A minibinder against THEM6

The starting design is a 70-residue minibinder with three helices, modelled against the protein THEM6 from Clupeocephala. It rests mainly on its first and third helices. All structures and effects on binding described here are computed predictions, not laboratory measurements.

Starting design: SPSEEEIIVSLLEELMRLMMRSPDAGDAEIRAVAEILKKLLEEAEKRGSMSPRDQRMVRSMIRMAEELLQ

Target: MCHMNNARYLRECDFARFSLYTRNGVFKAVRALRASMVVAATTIRYRRALCIGEGYELRSRIVTWDDKAFYLEQRFVSKKDGLVCAVMYCKQSVIRCSPDQIMQHLCKRKVQCPEFPEDLQHWVNFISASSQALRAESGLEDKNK

This is the structural model for those sequences.
Amino acid sequence: MCHMNNARYLRECDFARFSLYTRNGVFKAVRALRASMVVAATTIRYRRALCIGEGYELRSRIVTWDDKAFYLEQRFVSKKDGLVCAVMYCKQSVIRCSPDQIMQHLCKRKVQCPEFPEDLQHWVNFISASSQALRAESGLEDKNK
Amino acid sequence: SPSEEEIIVSLLEELMRLMMRSPDAGDAEIRAVAEILKKLLEEAEKRGSMSPRDQRMVRSMIRMAEELLQ
Repeated sequence: MCHMNNARYLRECDFARFSLYTRNGVFKAVRALRASMVVAATTIRYRRALCIGEGYELRSRIVTWDDKAFYLEQRFVSKKDGLVCAVMYCKQSVIRCSPDQIMQHLCKRKVQCPEFPEDLQHWVNFISASSQALRAESGLEDKNK
Repeated sequence: SPSEEEIIVSLLEELMRLMMRSPDAGDAEIRAVAEILKKLLEEAEKRGSMSPRDQRMVRSMIRMAEELLQ
């Protein structure tokens, strides 16, 4: 096989998120606020295989956030033909503080989160529905609302 | 047996996990893993057994860990 395996895509994305958080100050802010982060969910779509040794650029950005998590988009763009070969969304949950607190720490003011793109909103809704179903199976969901 | 690359990747994943845990994410553990990675990276560089891209990734991660611990 002459293409990047699926585990390598995820590993590259993990490193790229760490690199982004270092450059934009999120990592220092999380530490200053005595908080932590965990990857809660990912979804990746493979559009074209990247060959081993094929040059690419991994473009990562924070798309938006809600009260519990940052949502990132990560794109593998081939230097050979300019195609977007794989696209990932990552839900990066924040624990013991909120994304708004992190953004306020970084920017020294309140920052309005961007509007959710339609596809990301569908994915967030999928995660929520799946979580609710799993809680209902175990009897852990709070039904008194 | 695990290859040199597999060992380095496993340690990178451990380091990333440790750095995500705050505030007292075990600074001694972070330092220990980063030091092991430094030694393995130096050996891999001498052998030429790691791609330049992977070397840059490991080196960047070590630097990020060291900056966090300052």

Binder residues M16, M19 and M20 in helix 1 and M57, S60, M61, M64 and L68 in helix 3 cover an aromatic patch formed by target F15, F18, Y21 and F27. The backbone of M20 hydrogen-bonds to that of target M37, and binder V9 lies against target R11. Binder D24, D27 and D54 form salt bridges with target R34, R31 and R8, respectively. Each step mutates the current lead, meaning the best design so far, and is compared with it.

Step 1 is M16P, and the variant's predicted interaction loses strength against the starting design. In helix 1, M16 touches target D14 and F18, whereas the proline variant cannot be placed reliably on the target. Proline lacks the backbone NH needed for helical hydrogen bonding, so it may distort the helix. M16 stays.

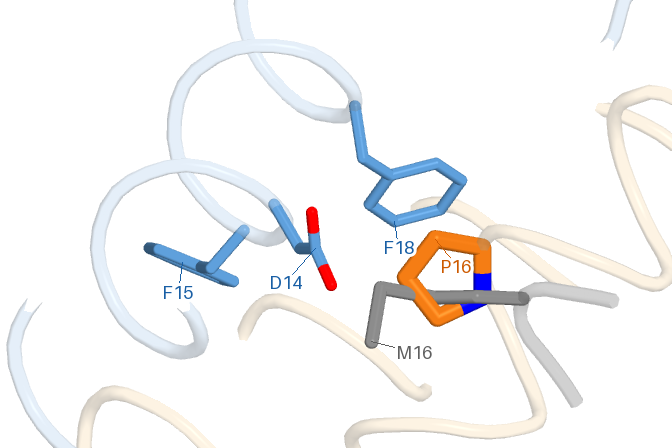
M16P near target D14, F15 and F18, with the old side chain in gray, the new one in orange and target residues in blue. Throughout, dashed lines are the polar contacts of just the one model drawn; the text goes by what most predictions agree on, which may be fewer bonds.

Step 2 is M64S, whose expected effect is that binding gets neither stronger nor weaker. The helix 3 methionine reaches target F15, F18, S19 and T22. Serine keeps only F18 and T22 but hydrogen-bonds to the latter, which may offset the lost nonpolar surface. The mutation is not kept.

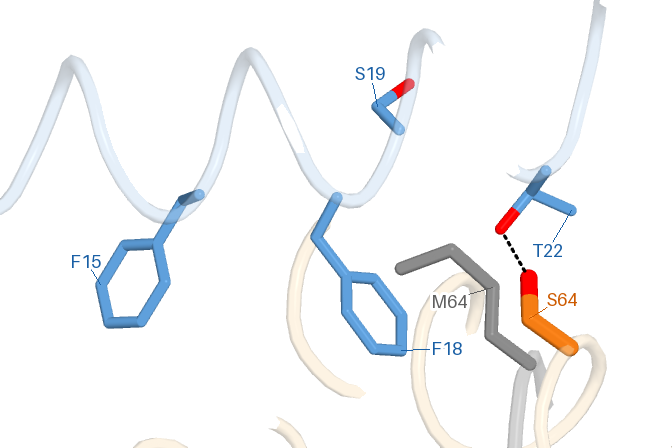
M64S beside target F15, F18, S19 and T22.

In step 3, with M61E/E67D in place, modelled binding is weaker than for the current lead. Within helix 3, M61 sits on target F15 and F18, while E67 only grazes target T22. The variant has no dependable placement and is dropped. Burying a carboxylate against aromatic rings is a plausible cost, though the two mutations are not separated.

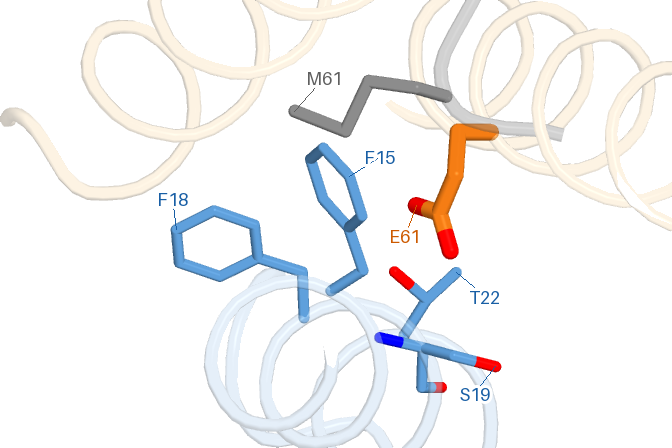
M61E beside target F15, F18, S19 and T22.

In step 4, R21M is predicted to be beneficial for binding. The arginine, in a binder loop, just brushes target S36, and methionine makes similarly faint contact with target A35 and S36. A positive charge leaves the edge of the interface, but the contacts do not explain the gain. R21M is carried forward.

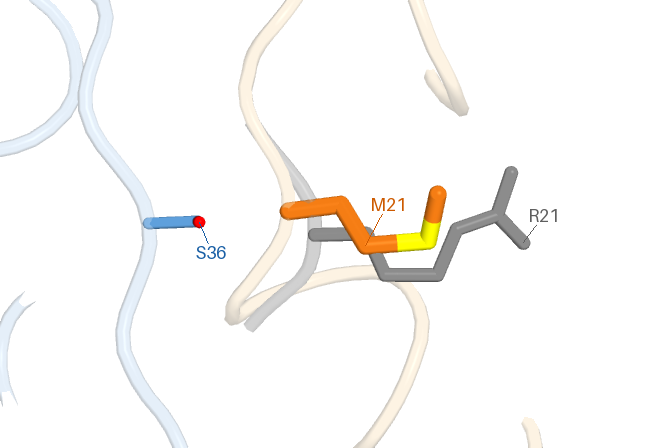
R21M next to target S36.

Step 5 is S10N/M61F, and the computed interaction loses a great deal of strength against the current lead. Beforehand, S10 in helix 1 has no consistent target partner and M61 lies on target F15 and F18. Afterwards no reliable binding arrangement emerges, so there are no new contacts to interpret and neither mutation can be blamed alone. The pair is discarded.

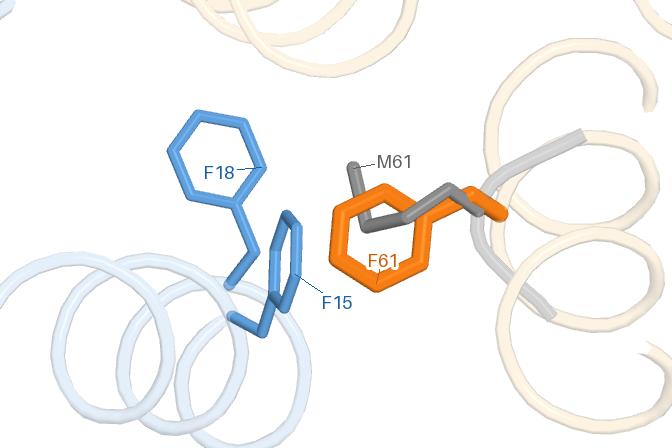
M61F beside target F15 and F18.

Step 6 is V9L/M19A, and the predicted effect is that binding gets stronger. In helix 1, V9 only skims target R11 in the current lead, whereas the longer leucine settles against it. A19 retains the methionine's contact with target F18. Binder E6 gains a salt bridge to R11 and binder E13 meets R11 and F15, while binder R53 lets go of target E12 and Y56. Together the mutations may seat helix 1 more closely around R11, and both are kept.

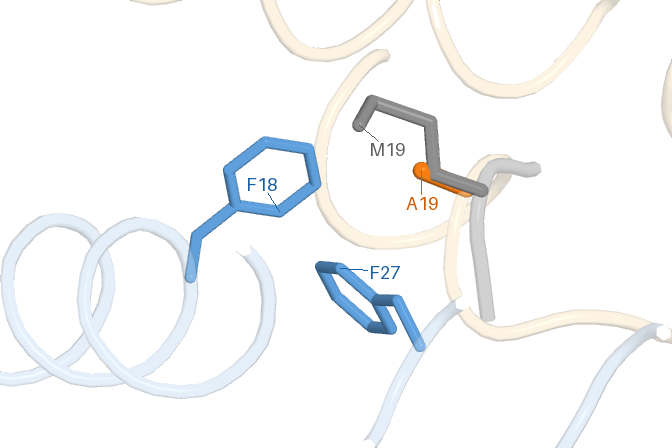
M19A beside target F18 and F27.

In step 7, with E13Q/M61F in place, binding is predicted to be stronger than for the current lead. In helix 1, Q13 still lies against target R11 and F15 but trades the glutamate's salt bridge with R11 for a hydrogen bond to target D14. A neutral amide probably suits that acidic neighbor better. F61 keeps target F15 and F18 and adds S19. Both mutations are adopted, with the credit unresolved. M61F also appears in step 5, so its effect may depend on the surrounding sequence.

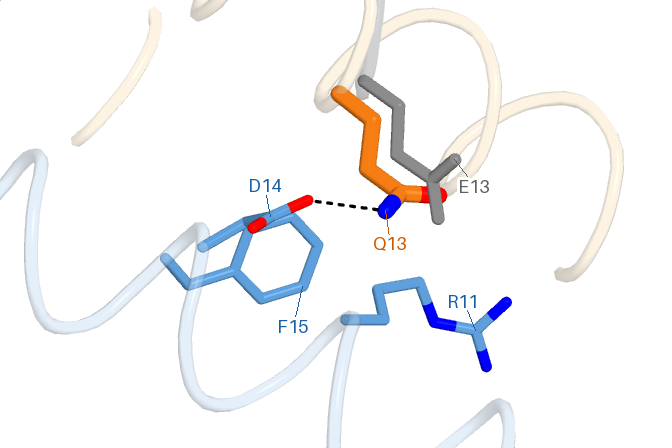
E13Q among target R11, D14 and F15.

In step 8, E5A is computed to benefit binding. Neither side chain, near the start of helix 1, keeps in touch with the target. Farther along, binder M20 shifts its packing from target M37 and Q92 to F18. Alanine may stabilize the helix or ease repulsion within a run of glutamates, but no direct contact accounts for the result. E5A joins the current lead.

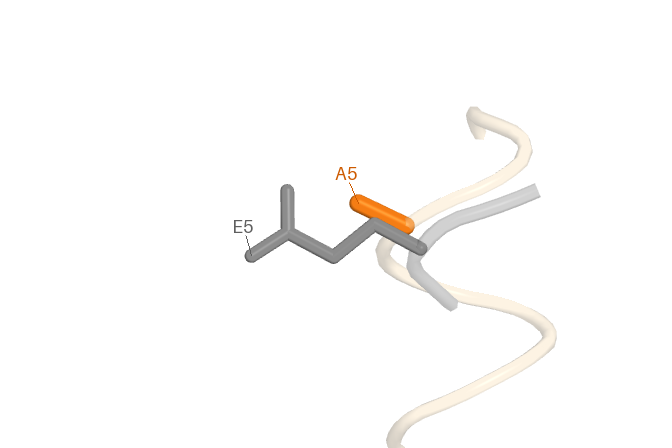
E5A, with no target residue close enough to be drawn.

Step 9 is S3E, and the modelled interaction keeps roughly the strength of the current lead. Neither serine nor glutamate engages the target from this position at the tip of helix 1, so the added charge presumably faces solvent. S3 is retained.

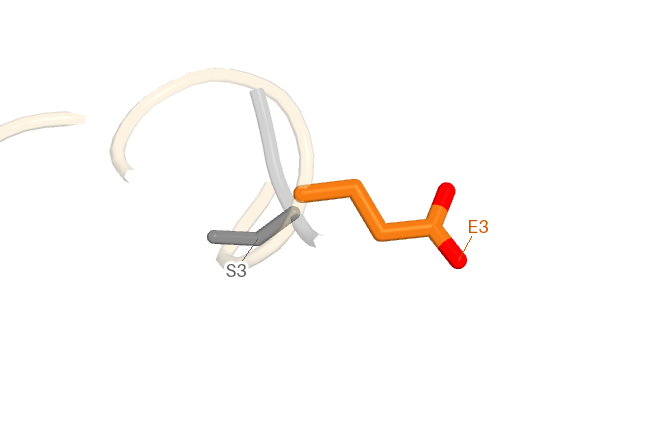
S3E, too far from the target for any of its residues to appear.

Step 10 is Q13Y, whose expected effect is that binding gets much weaker. Tyrosine still touches target R11 and D14 but gives up the hydrogen bond to D14 and the contact with F15. The salt bridge from binder E6 to R11 also disappears. The ring seems too bulky for a site where glutamine fits between charged neighbors, and Q13 stays.

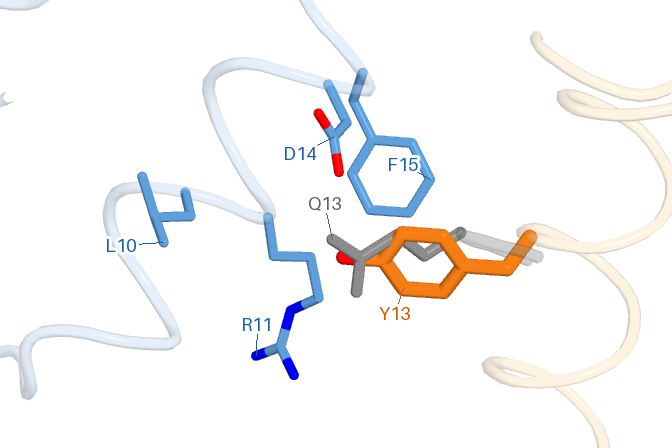
Q13Y among target L10, R11, D14 and F15.

In step 11, with L9K in place, predicted binding is weaker than for the current lead. Leucine lies against both target R11 and F15. Lysine still touches R11 but loses F15 and brings a positive charge close to the arginine's own. Repulsion and reduced nonpolar contact probably both contribute, and L9 is retained.

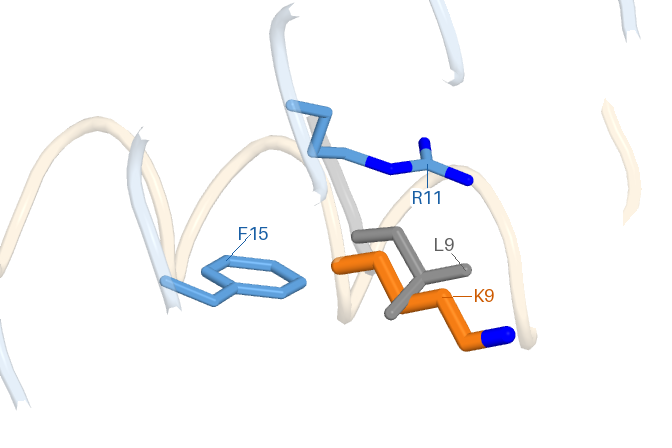
L9K beside target R11 and F15.

In step 12, D24W is predicted to be inconsequential for binding. In the current lead, this helix 2 aspartate makes only marginal contact with target R34, whereas tryptophan spreads over target R34, A35 and R96. These are loop residues, and covering such a polar, possibly mobile surface may be worth little. D24 stays.

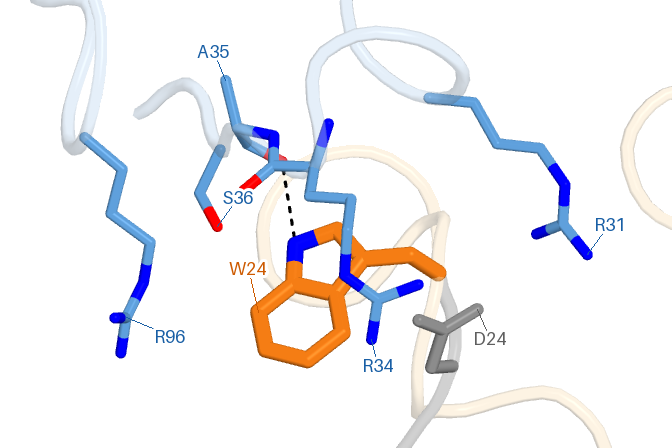
D24W near target R31, R34, A35, S36 and R96, with the old binder overlaid on the new pose.

Step 13 is F61W, and the computed interaction is far weaker than that of the current lead. Tryptophan touches the same target residues as phenylalanine, namely F15, F18 and S19, while binder M20 moves from target F18 to M37. These small changes do not explain so large a loss, although the bigger ring may crowd the center of the interface. F61 is retained.

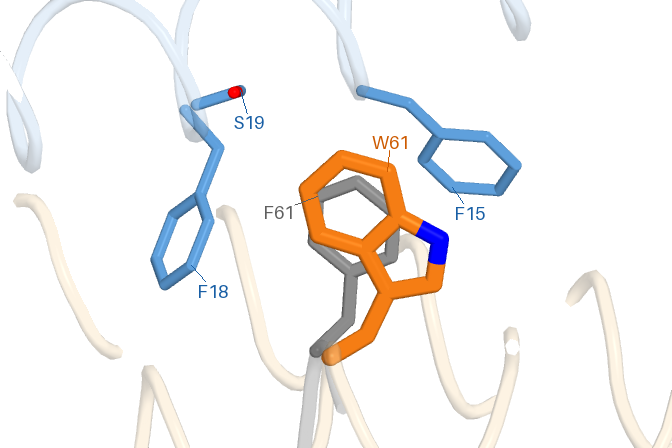
F61W beside target F15, F18 and S19.

Step 14 is M16F/L69Y, and the predicted effect is that binding gets much weaker. F16 contacts target F15 and F18, as methionine does. At the end of helix 3, L69 hardly reaches target R31, while tyrosine lies against it and forms a hydrogen bond. However, binder L68 loses R31 and takes over the contact with F18 from binder M64. The added bulk may displace helix 3, though either mutation could be responsible. Both are dropped.

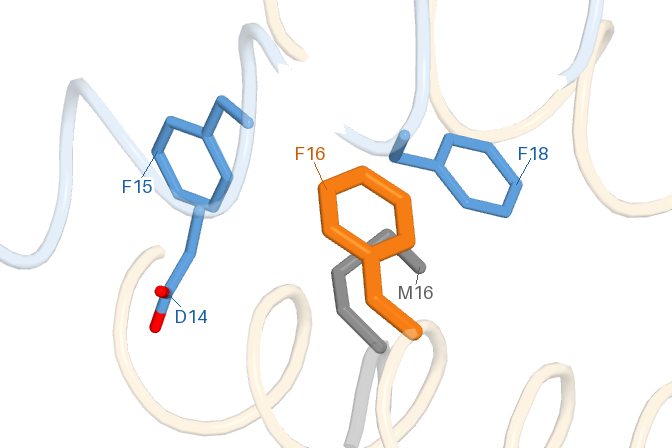
M16F beside target D14, F15 and F18.

In step 15, with M16V in place, modelled binding is stronger than for the current lead. Valine holds the same target rings, F15 and F18, with a shorter and less flexible side chain. Binder M57 gains contact with F15, M20 shifts from F18 to target M37, and F61 loses target S19. A compact residue here may let both helices settle better around the rings. M16V is carried forward.

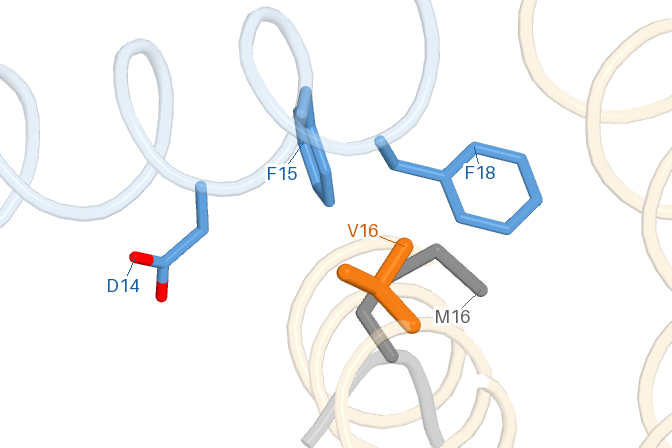
M16V beside target D14, F15 and F18.

In step 16, L9I/L69F is predicted to be very harmful to binding. Isoleucine keeps the leucine's contacts with target R11 and F15, and F69 rests on target R31, which L69 only grazes. Meanwhile binder M20 and M57 lose their packing against target M37 and F15, respectively. As in step 14, a ring at binder position 69 accompanies a large loss, but neither step isolates it. The pair is not kept.

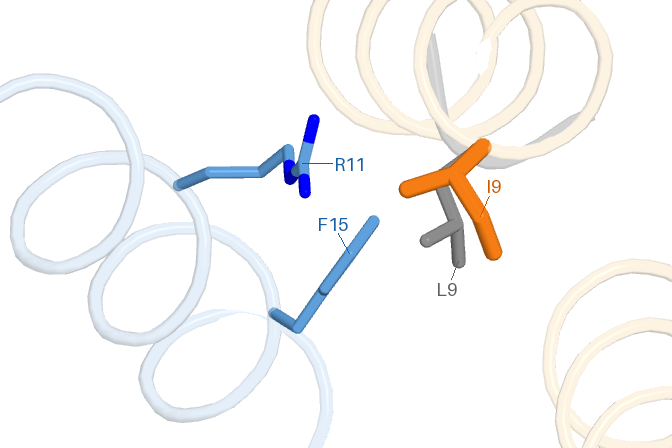
L9I beside target R11 and F15.

Step 17 is M20G, and the predicted interaction loses strength against the current lead. Glycine preserves the backbone hydrogen bond to target M37 but has no side chain to fill the space among target Y21, F27 and M37. Binder A19 picks up F27, apparently too little to compensate, and glycine may also loosen the end of helix 1. M20 stays.

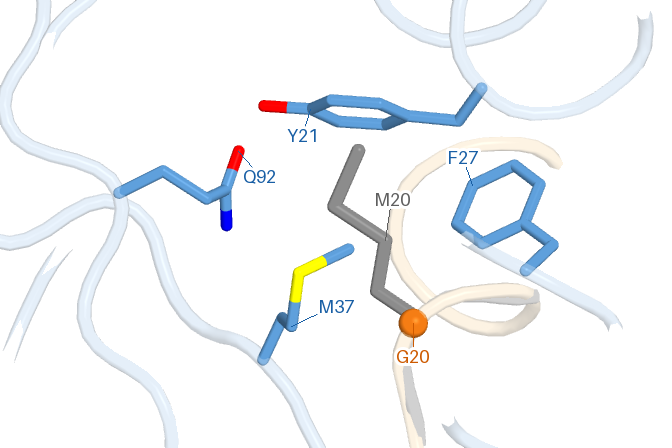
M20G among target Y21, F27, M37 and Q92.

Step 18 is P2S/S10N, which is expected to leave binding about the same. Binder position 2 stays clear of the target with either residue. N10 forms a hydrogen bond to target R11, which serine scarcely touches, but an exposed bond of this kind may merely replace one to water. The result suggests that S10N is not harmful in every setting, despite step 5. Neither mutation is adopted.

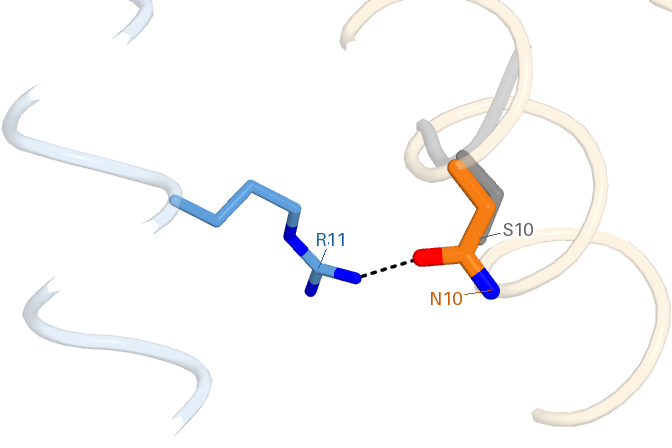
S10N next to target R11.

The best design overall is the one from step 15, which carries E5A/V9L/E13Q/M16V/M19A/R21M/M61F. It is predicted to bind far better than the starting design, and its interface is modelled with confidence.

Final design: SPSEAEIILSLLQELVRLAMMSPDAGDAEIRAVAEILKKLLEEAEKRGSMSPRDQRMVRSFIRMAEELLQ

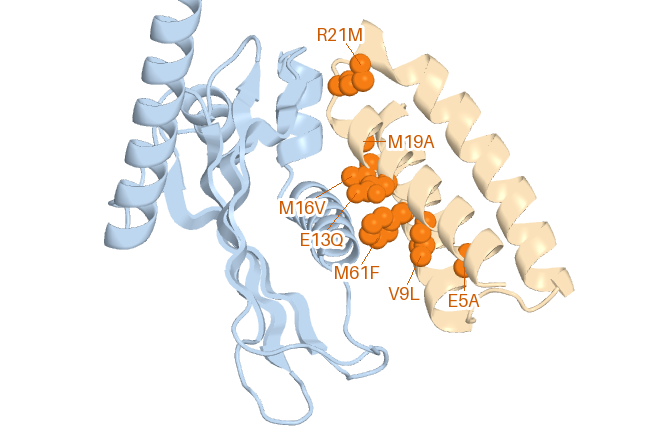
The final complex, with the target in pale blue, the binder in pale orange and side chains that differ from the start as orange spheres.

Against this target, the predictions favor closely fitted nonpolar side chains over target F15 and F18, supplied by binder L9, L12, V16, A19, M57, F61 and M64. Position 16 does best with compact valine, position 61 prefers phenylalanine to tryptophan, and position 64 tolerates serine. Binder position 20 needs a side chain such as methionine to reach target Y21, F27 and M37, with L68 also covering F27. Around target R11 and D14, the favored design combines an acidic E6, a nonpolar L9 and a hydrogen-bonding Q13. At the rim, binder D24 and D27 pair with target R34 and R31, while A5 and M21 are favored despite little or no contact.

The predictions disfavor proline at binder position 16, lysine at 9, tyrosine at 13, glycine at 20 and tryptophan at 61. An acid at 61 and aromatic rings at 69 are also suspect, though they appear only alongside other mutations. Extra contact at the rim, as with tryptophan at 24, brings no predicted gain by itself.